Side-chain choices in a minibinder for a DUF306 protein

The target is a DUF306 domain-containing protein from Bacteroidota: MSTAWIIGAQTKAKPVVPKWSGITYLQDQQTTDGEVSVKKFIELISKPIYVKDNRDNKFYTVNSFTITFGERGLYEDEAGKPMIVTDYLTRRCTDQVDTAMLKELRFRAKPGDTAYIENVMFRNENFKDKFSQEAQPIKIILTK

The starting design is an 88-residue minibinder: SLLRRALELLAEFRAAGGGEGSRREAPPGARRVRSDDTERIARVVKRFVDRIDELDDPELEIFQRIFDFHPAITRRVIRRVDRERARQ

In silico complex, binder last:
Amino acid sequence: MSTAWIIGAQTKAKPVVPKWSGITYLQDQQTTDGEVSVKKFIELISKPIYVKDNRDNKFYTVNSFTITFGERGLYEDEAGKPMIVTDYLTRRCTDQVDTAMLKELRFRAKPGDTAYIENVMFRNENFKDKFSQEAQPIKIILTK
Amino acid sequence: SLLRRALELLAEFRAAGGGEGSRREAPPGARRVRSDDTERIARVVKRFVDRIDELDDPELEIFQRIFDFHPAITRRVIRRVDRERARQ
Repeated sequence: MSTAWIIGAQTKAKPVVPKWSGITYLQDQQTTDGEVSVKKFIELISKPIYVKDNRDNKFYTVNSFTITFGERGLYEDEAGKPMIVTDYLTRRCTDQVDTAMLKELRFRAKPGDTAYIENVMFRNENFKDKFSQEAQPIKIILTK
Repeated sequence: SLLRRALELLAEFRAAGGGEGSRREAPPGARRVRSDDTERIARVVKRFVDRIDELDDPELEIFQRIFDFHPAITRRVIRRVDRERARQ
């Protein structure tokens, strides 16, 4: 039910100031939020990522971001009962994932796992940004 | 064959809206089963396969994920149980 959205949308108000200054993309400047194969994701995250700035629709490299890998695994409780649990591994990065995190992803990532790219900070030289701007976080679901 | 039965059961589970992955927090004391611990994985799989026609939806969800994570081990256990049943 989206009645709250409909009610609010019919009053032509001032534009809402966007919370995010851009959209995060992977190395190919095409892949963003959504489903990505494990192989393609690892290939794209091994290189710098980008932000498409909402103000000029151009791509800029990032200063920093956080990647969180959600690994699903088989666990047993104390009684030996099996269950599926997600473990999270988080890394702060500059413009790309470091070698250690990349090795973890290559070794452990499998279909059904997730990756979150968040706290993505960039600067747009054309607008002479005084401070880093933040791009919208993305969630990637790894597939075959 | 028992393998065909298992695959049909999981396909029916998915078709009925049986979900992607369980998102349970691990209780204290829960331990991860290492991916290379083939004997432990096989024992877990056997417990599901022995009761294949009695699994409820939460159990089917777990079995589905084990099958996805360890397809070779799961197929091997299913075939072994199938042979054991044929001897009875």

The site lies mainly on the target's strands between R72 and Y88, with loop residues K110 and P111 alongside. A binder loop pairs with the backbone of target L74 and E76, while the binder's second and third helices cover nonpolar residues, including target L74, P82 and I84. All structures and binding effects here are inferred by computation, not observed in experiments.

Binder R24, in a loop, grazes target I84, V85 and T86, while I62, in the third helix, rests on target I84. Does R24A/I62A make the binder stick better? No, predicted binding stays roughly where it was, and the starting design is kept. A24 only brushes V85, and A62 still meets I84. Binder D56 gains a salt bridge to target K81, while binder F69 leaves target R72 and G73, so gains and losses may cancel.

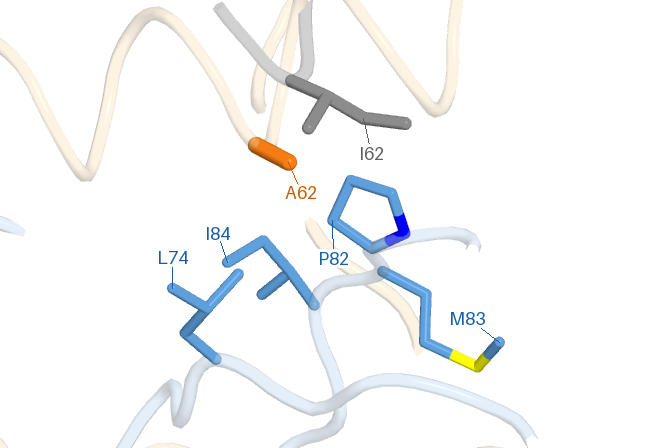
I62A beside target L74, P82, M83 and I84, with the old side chain gray, the new one orange and target residues blue. Dashes in these pictures mark polar contacts in a single prediction; a bond that most other predictions lack is treated as absent in the text.

Binder R65, in the third helix, lies against target I84 and R72, another positive residue. Does R65Y help or hurt? It is predicted to help, and this candidate becomes the best design so far. Y65 keeps those contacts, hydrogen-bonds to the backbone of R72, and reaches target G73 and K110. The neutral ring probably relieves charge repulsion while covering more surface.

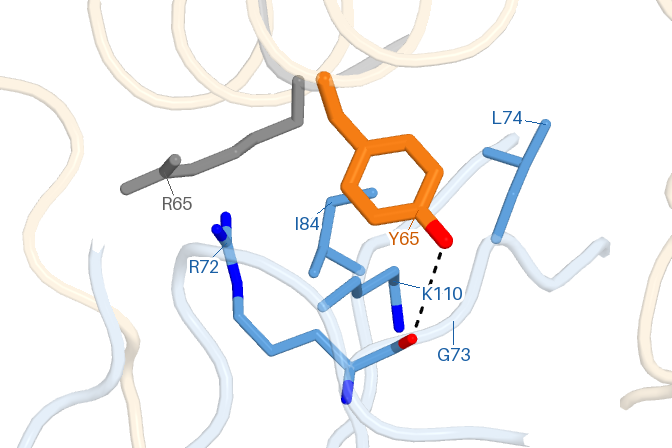
R65Y with target R72, G73, L74, I84 and K110.

Binder loop residue R31 shares a backbone hydrogen bond with target E76. What is the expected effect of R31M? Essentially none, so R31 stays. Methionine makes the same bond, as one might expect of a contact that involves neither side chain.

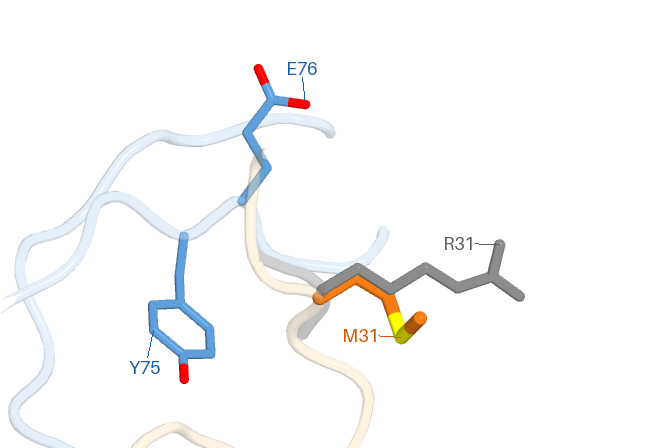
R31M beside target Y75 and E76.

With Y65 in place, binder I62 sits against target P82, M83 and I84. Does I62A alone make the binder stick better? Yes, predicted binding improves, and A62 is carried forward. Alanine touches the same residues, while new links join binder R24 to the target's I84 backbone, binder R32 to target D87, and binder D56 to target K81. A smaller side chain may let the helix settle more comfortably. The earlier candidate with A62 lacked both R24 and Y65, and either difference could have hidden the benefit.

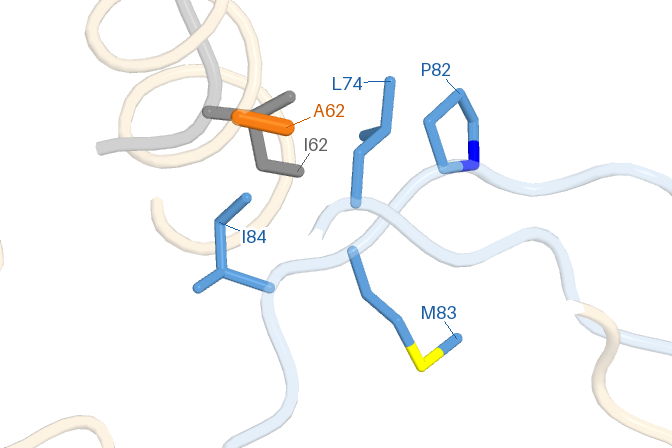
I62A facing target L74, P82, M83 and I84.

Binder R47, in the second helix, forms a salt bridge with target E76 and a hydrogen bond to the target's G80 backbone. A62 faces target P82, M83 and I84. Does R47W/A62I help or hurt? It hurts predicted binding badly, and neither mutation is kept. W47 trades the polar links for contact with P82, I62 meets the same patch as alanine, and binder D56 and E59 lose target K81. Restoring isoleucine undoes the previous gain, and tryptophan may add to the cost.

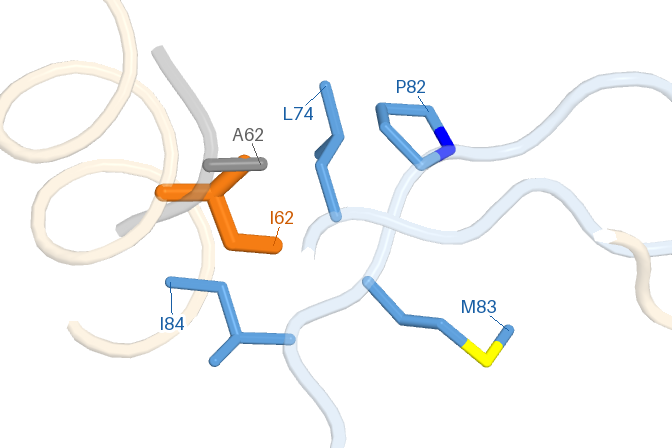
A62I, from R47W/A62I, with target L74, P82, M83 and I84.

Binder loop residue E25 only skims target V85. What should E25D do to binding? No effect is expected, and E25 remains. The shorter acid also skims V85, suggesting a peripheral position. Binder R24 loses its hydrogen bond to the target's I84 backbone at no evident cost.

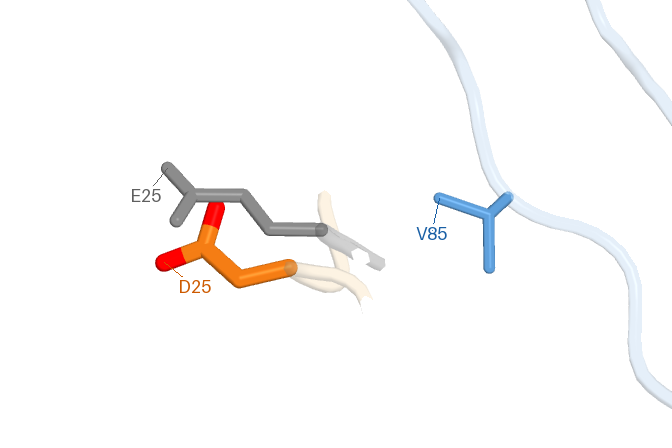
E25D near target V85.

Does E25I, which puts a nonpolar side chain at that glancing contact with target V85, make the binder stick better? No, computed binding is about the same, and the mutation is dropped. I25 just reaches target V85 and T86, probably burying too little surface to matter.

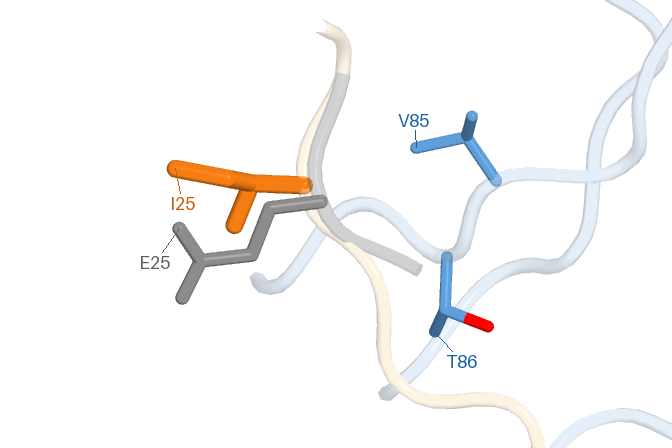
E25I near target V85 and T86.

The methyl group of binder A62 lies on target P82, M83 and I84. Does A62D help or hurt? It hurts greatly in the prediction, so alanine stays. D62 retains only I84, and binder R32, R47 and D56 lose their salt bridges to target D87, E76 and K81. A charged group is costly to bury against nonpolar surface, which likely shifts the binder.

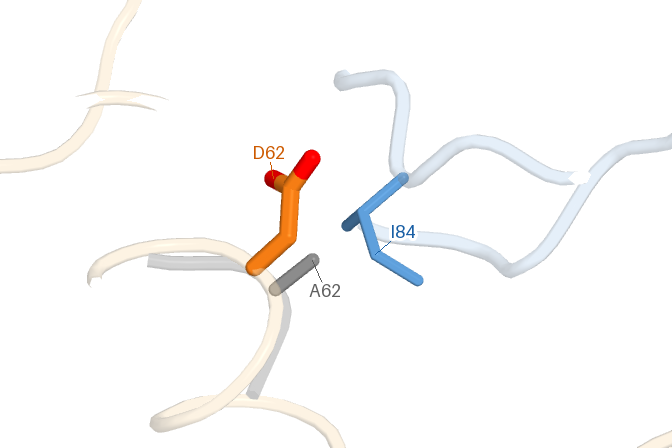
A62D with target I84, the old binder laid onto the new pose.

Binder loop residue R32 forms salt bridges with target E71 and D87, leans on target Y75, and sits near the like charge of target K110. What is the expected effect of R32M? Little or none, and R32 is retained. M32 keeps only the Y75 contact. The salt bridges may be worth little, or removing the repulsion may offset their loss.

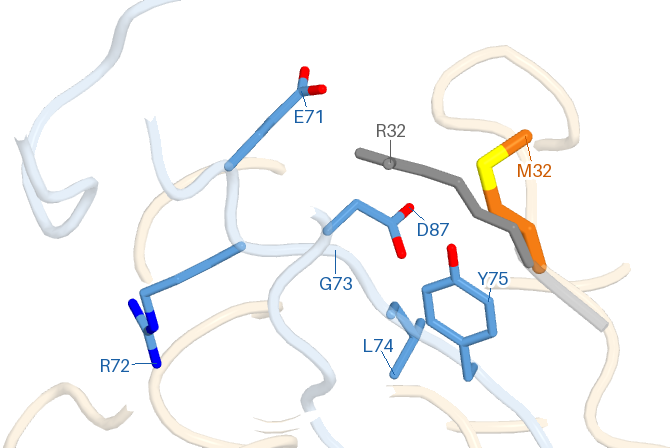
R32M among target E71, R72, G73, L74, Y75 and D87.

Binder R24 hydrogen-bonds to the target backbone at I84 and T86, and R31 does so at E76. Does R24M/R31M tighten binding? No, the prediction hardly moves, and both arginines stay. M31 preserves its backbone bond, while M24 loses its bonds and merely brushes target I84 and V85. The bonds at position 24 therefore seem dispensable here.

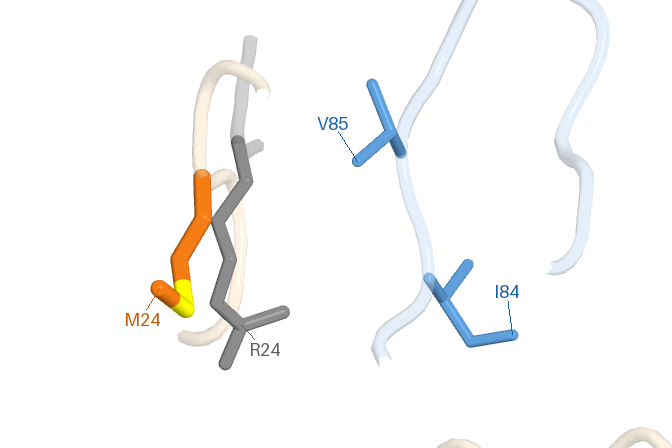
R24M, from R24M/R31M, beside target I84 and V85.

Binder loop residue D56 pairs with the charge of target K81, and A62 covers target P82, M83 and I84. Does D56W/A62Y help or hurt? It is predicted to hurt severely, and the pair is discarded. W56 scarcely reaches K81. Y62 adds contact with target L74, but binder R47 loses its links to target E76 and G80. A ring at position 62 may wedge the surfaces apart, although the two mutations' effects cannot be separated.

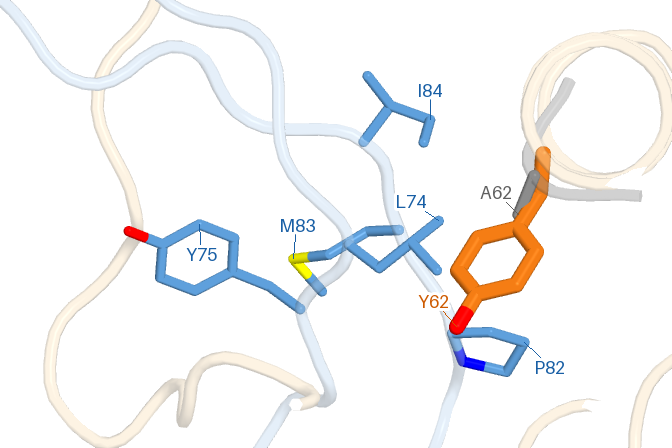
A62Y, from D56W/A62Y, with target L74, Y75, P82, M83 and I84.

What is the expected effect of A62L alone, on the same patch of target P82, M83 and I84? It is expected to diminish binding sharply, so A62 stays. Leucine covers the patch and reaches target L74, yet binder F48 leaves P82, R24 loses its bond to I84, and R32 loses target D87. Since leucine is nonpolar like the patch, its bulk is the likely problem.

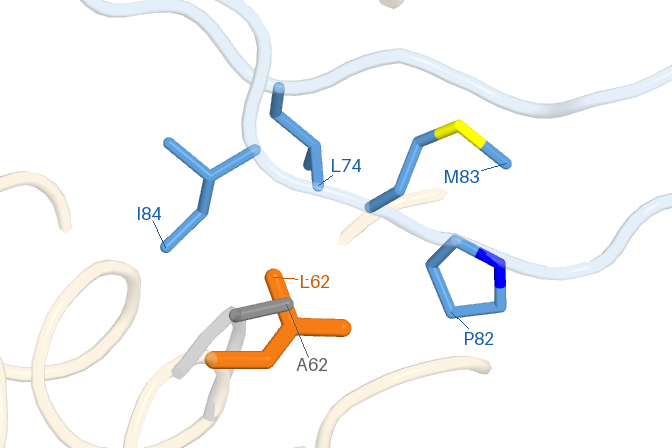
A62L against target L74, P82, M83 and I84.

Binder R32 still bridges to target E71 and D87 and rests on target Y75. Does R32Q make the binder stick better? No, modelled binding stays level, and the mutation is not kept. Like methionine, glutamine gives up the salt bridges and holds on to Y75, suggesting that charge is optional here.

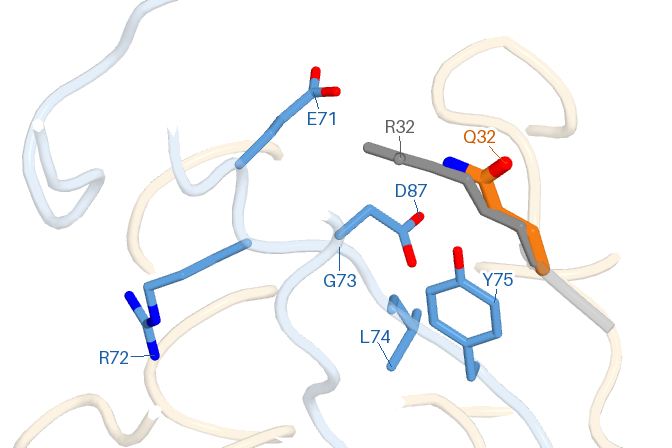
R32Q among target E71, R72, G73, L74, Y75 and D87.

Binder E59, in the third helix, lies against target K81. Does E59S help or hurt? Neither, by the prediction, and E59 remains. Serine hardly touches K81, and binder R47 loses its salt bridge to target E76. Neither contact appears essential.

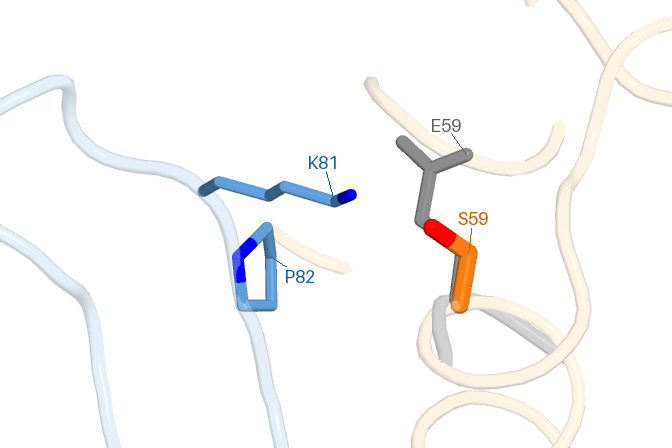
E59S near target K81 and P82.

Binder loop residue R23 hydrogen-bonds to target Y116 but sits near the positive target K139, while binder R47 links to target E76 and G80. What is the expected effect of R23D/R47Y? It is expected to enhance binding, and both mutations join the best design so far. D23 only grazes target T86 and Y88, Y47 lies on target K81 and P82, and binder V44 gains target L74. Relief of repulsion, the ring's new contacts, or both could be responsible, as neither mutation is tested alone.

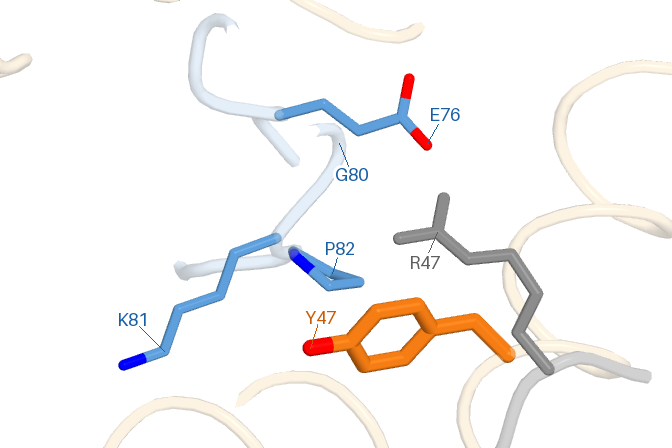
R47Y, from R23D/R47Y, with target E76, G80, K81 and P82.

Binder F48, in the second helix, rests on target P82. Does F48I strengthen binding? No, it is predicted to stay much the same, so F48 is kept. Isoleucine also meets P82, which suggests that nonpolar contact is enough without an aromatic ring.

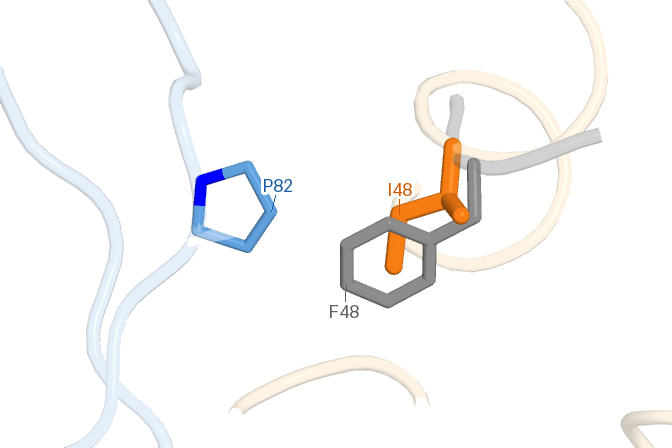
F48I beside target P82.

Binder I66, in the third helix, now makes only faint contact with target L74. Does I66L help or hurt? Neither, as computed, and I66 stays. Leucine touches L74 just as lightly, so the change in branching probably goes unfelt by the target.

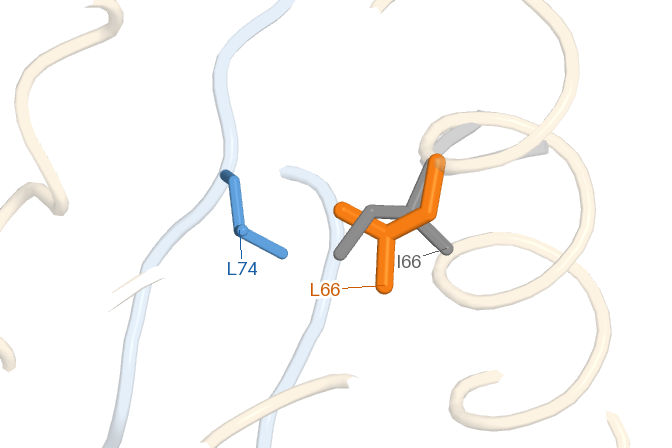
I66L beside target L74.

With Y47 present, binder A62 still sits on target P82, M83 and I84. What should A62V do to binding? It is expected to diminish it, and alanine is retained. Valine meets the same residues, but binder Y47 and D56 lose target K81, and binder R24 loses M83. Even modest extra bulk seems to disturb the surrounding contacts.

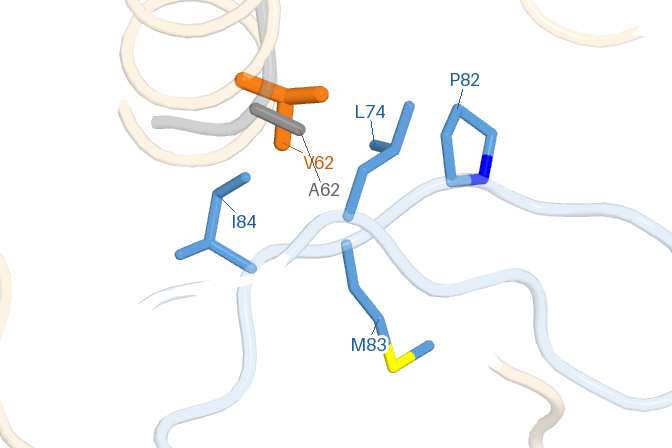
A62V against target L74, P82, M83 and I84.

The best design overall carries R23D/R47Y/I62A/R65Y, has a confidently modelled interface, and is predicted to bind far better than the start: SLLRRALELLAEFRAAGGGEGSDREAPPGARRVRSDDTERIARVVKYFVDRIDELDDPELEAFQYIFDFHPAITRRVIRRVDRERARQ

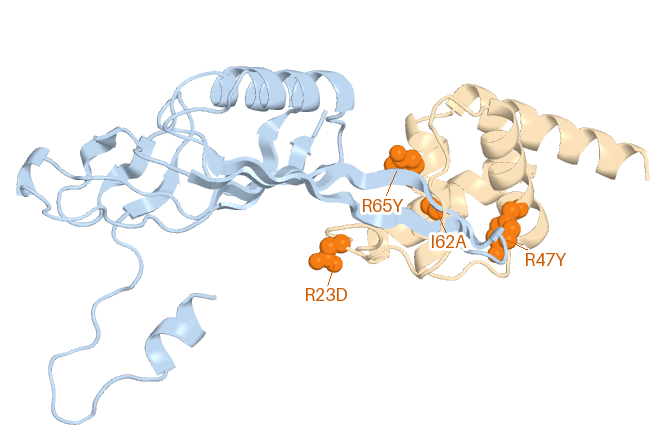
The whole final complex, with the target pale blue, the binder pale orange, and the side chains changed by R23D/R47Y/I62A/R65Y as orange spheres.

For this target, the predictions favor a small nonpolar residue at binder position 62, against target P82, M83 and I84. Alanine fares best among those tried. At position 65 they favor tyrosine over arginine, lying across target R72, G73, L74, I84 and K110 and hydrogen-bonding to the R72 backbone. They also favor, as a pair, tyrosine at 47 over target K81 and P82 and aspartate in place of arginine at 23.

Around these positions, the modelled interface rests on backbone pairing from binder 31 and 33 to target E76 and L74, and on nonpolar contact from binder 44 and 48 to target P82. Binder positions 24, 25, 31, 32, 48, 59 and 66 accept the replacements tried with little predicted change, and several salt bridges appear expendable. The predictions argue against bulk or negative charge at position 62, and against a positive side chain at 65 facing target R72.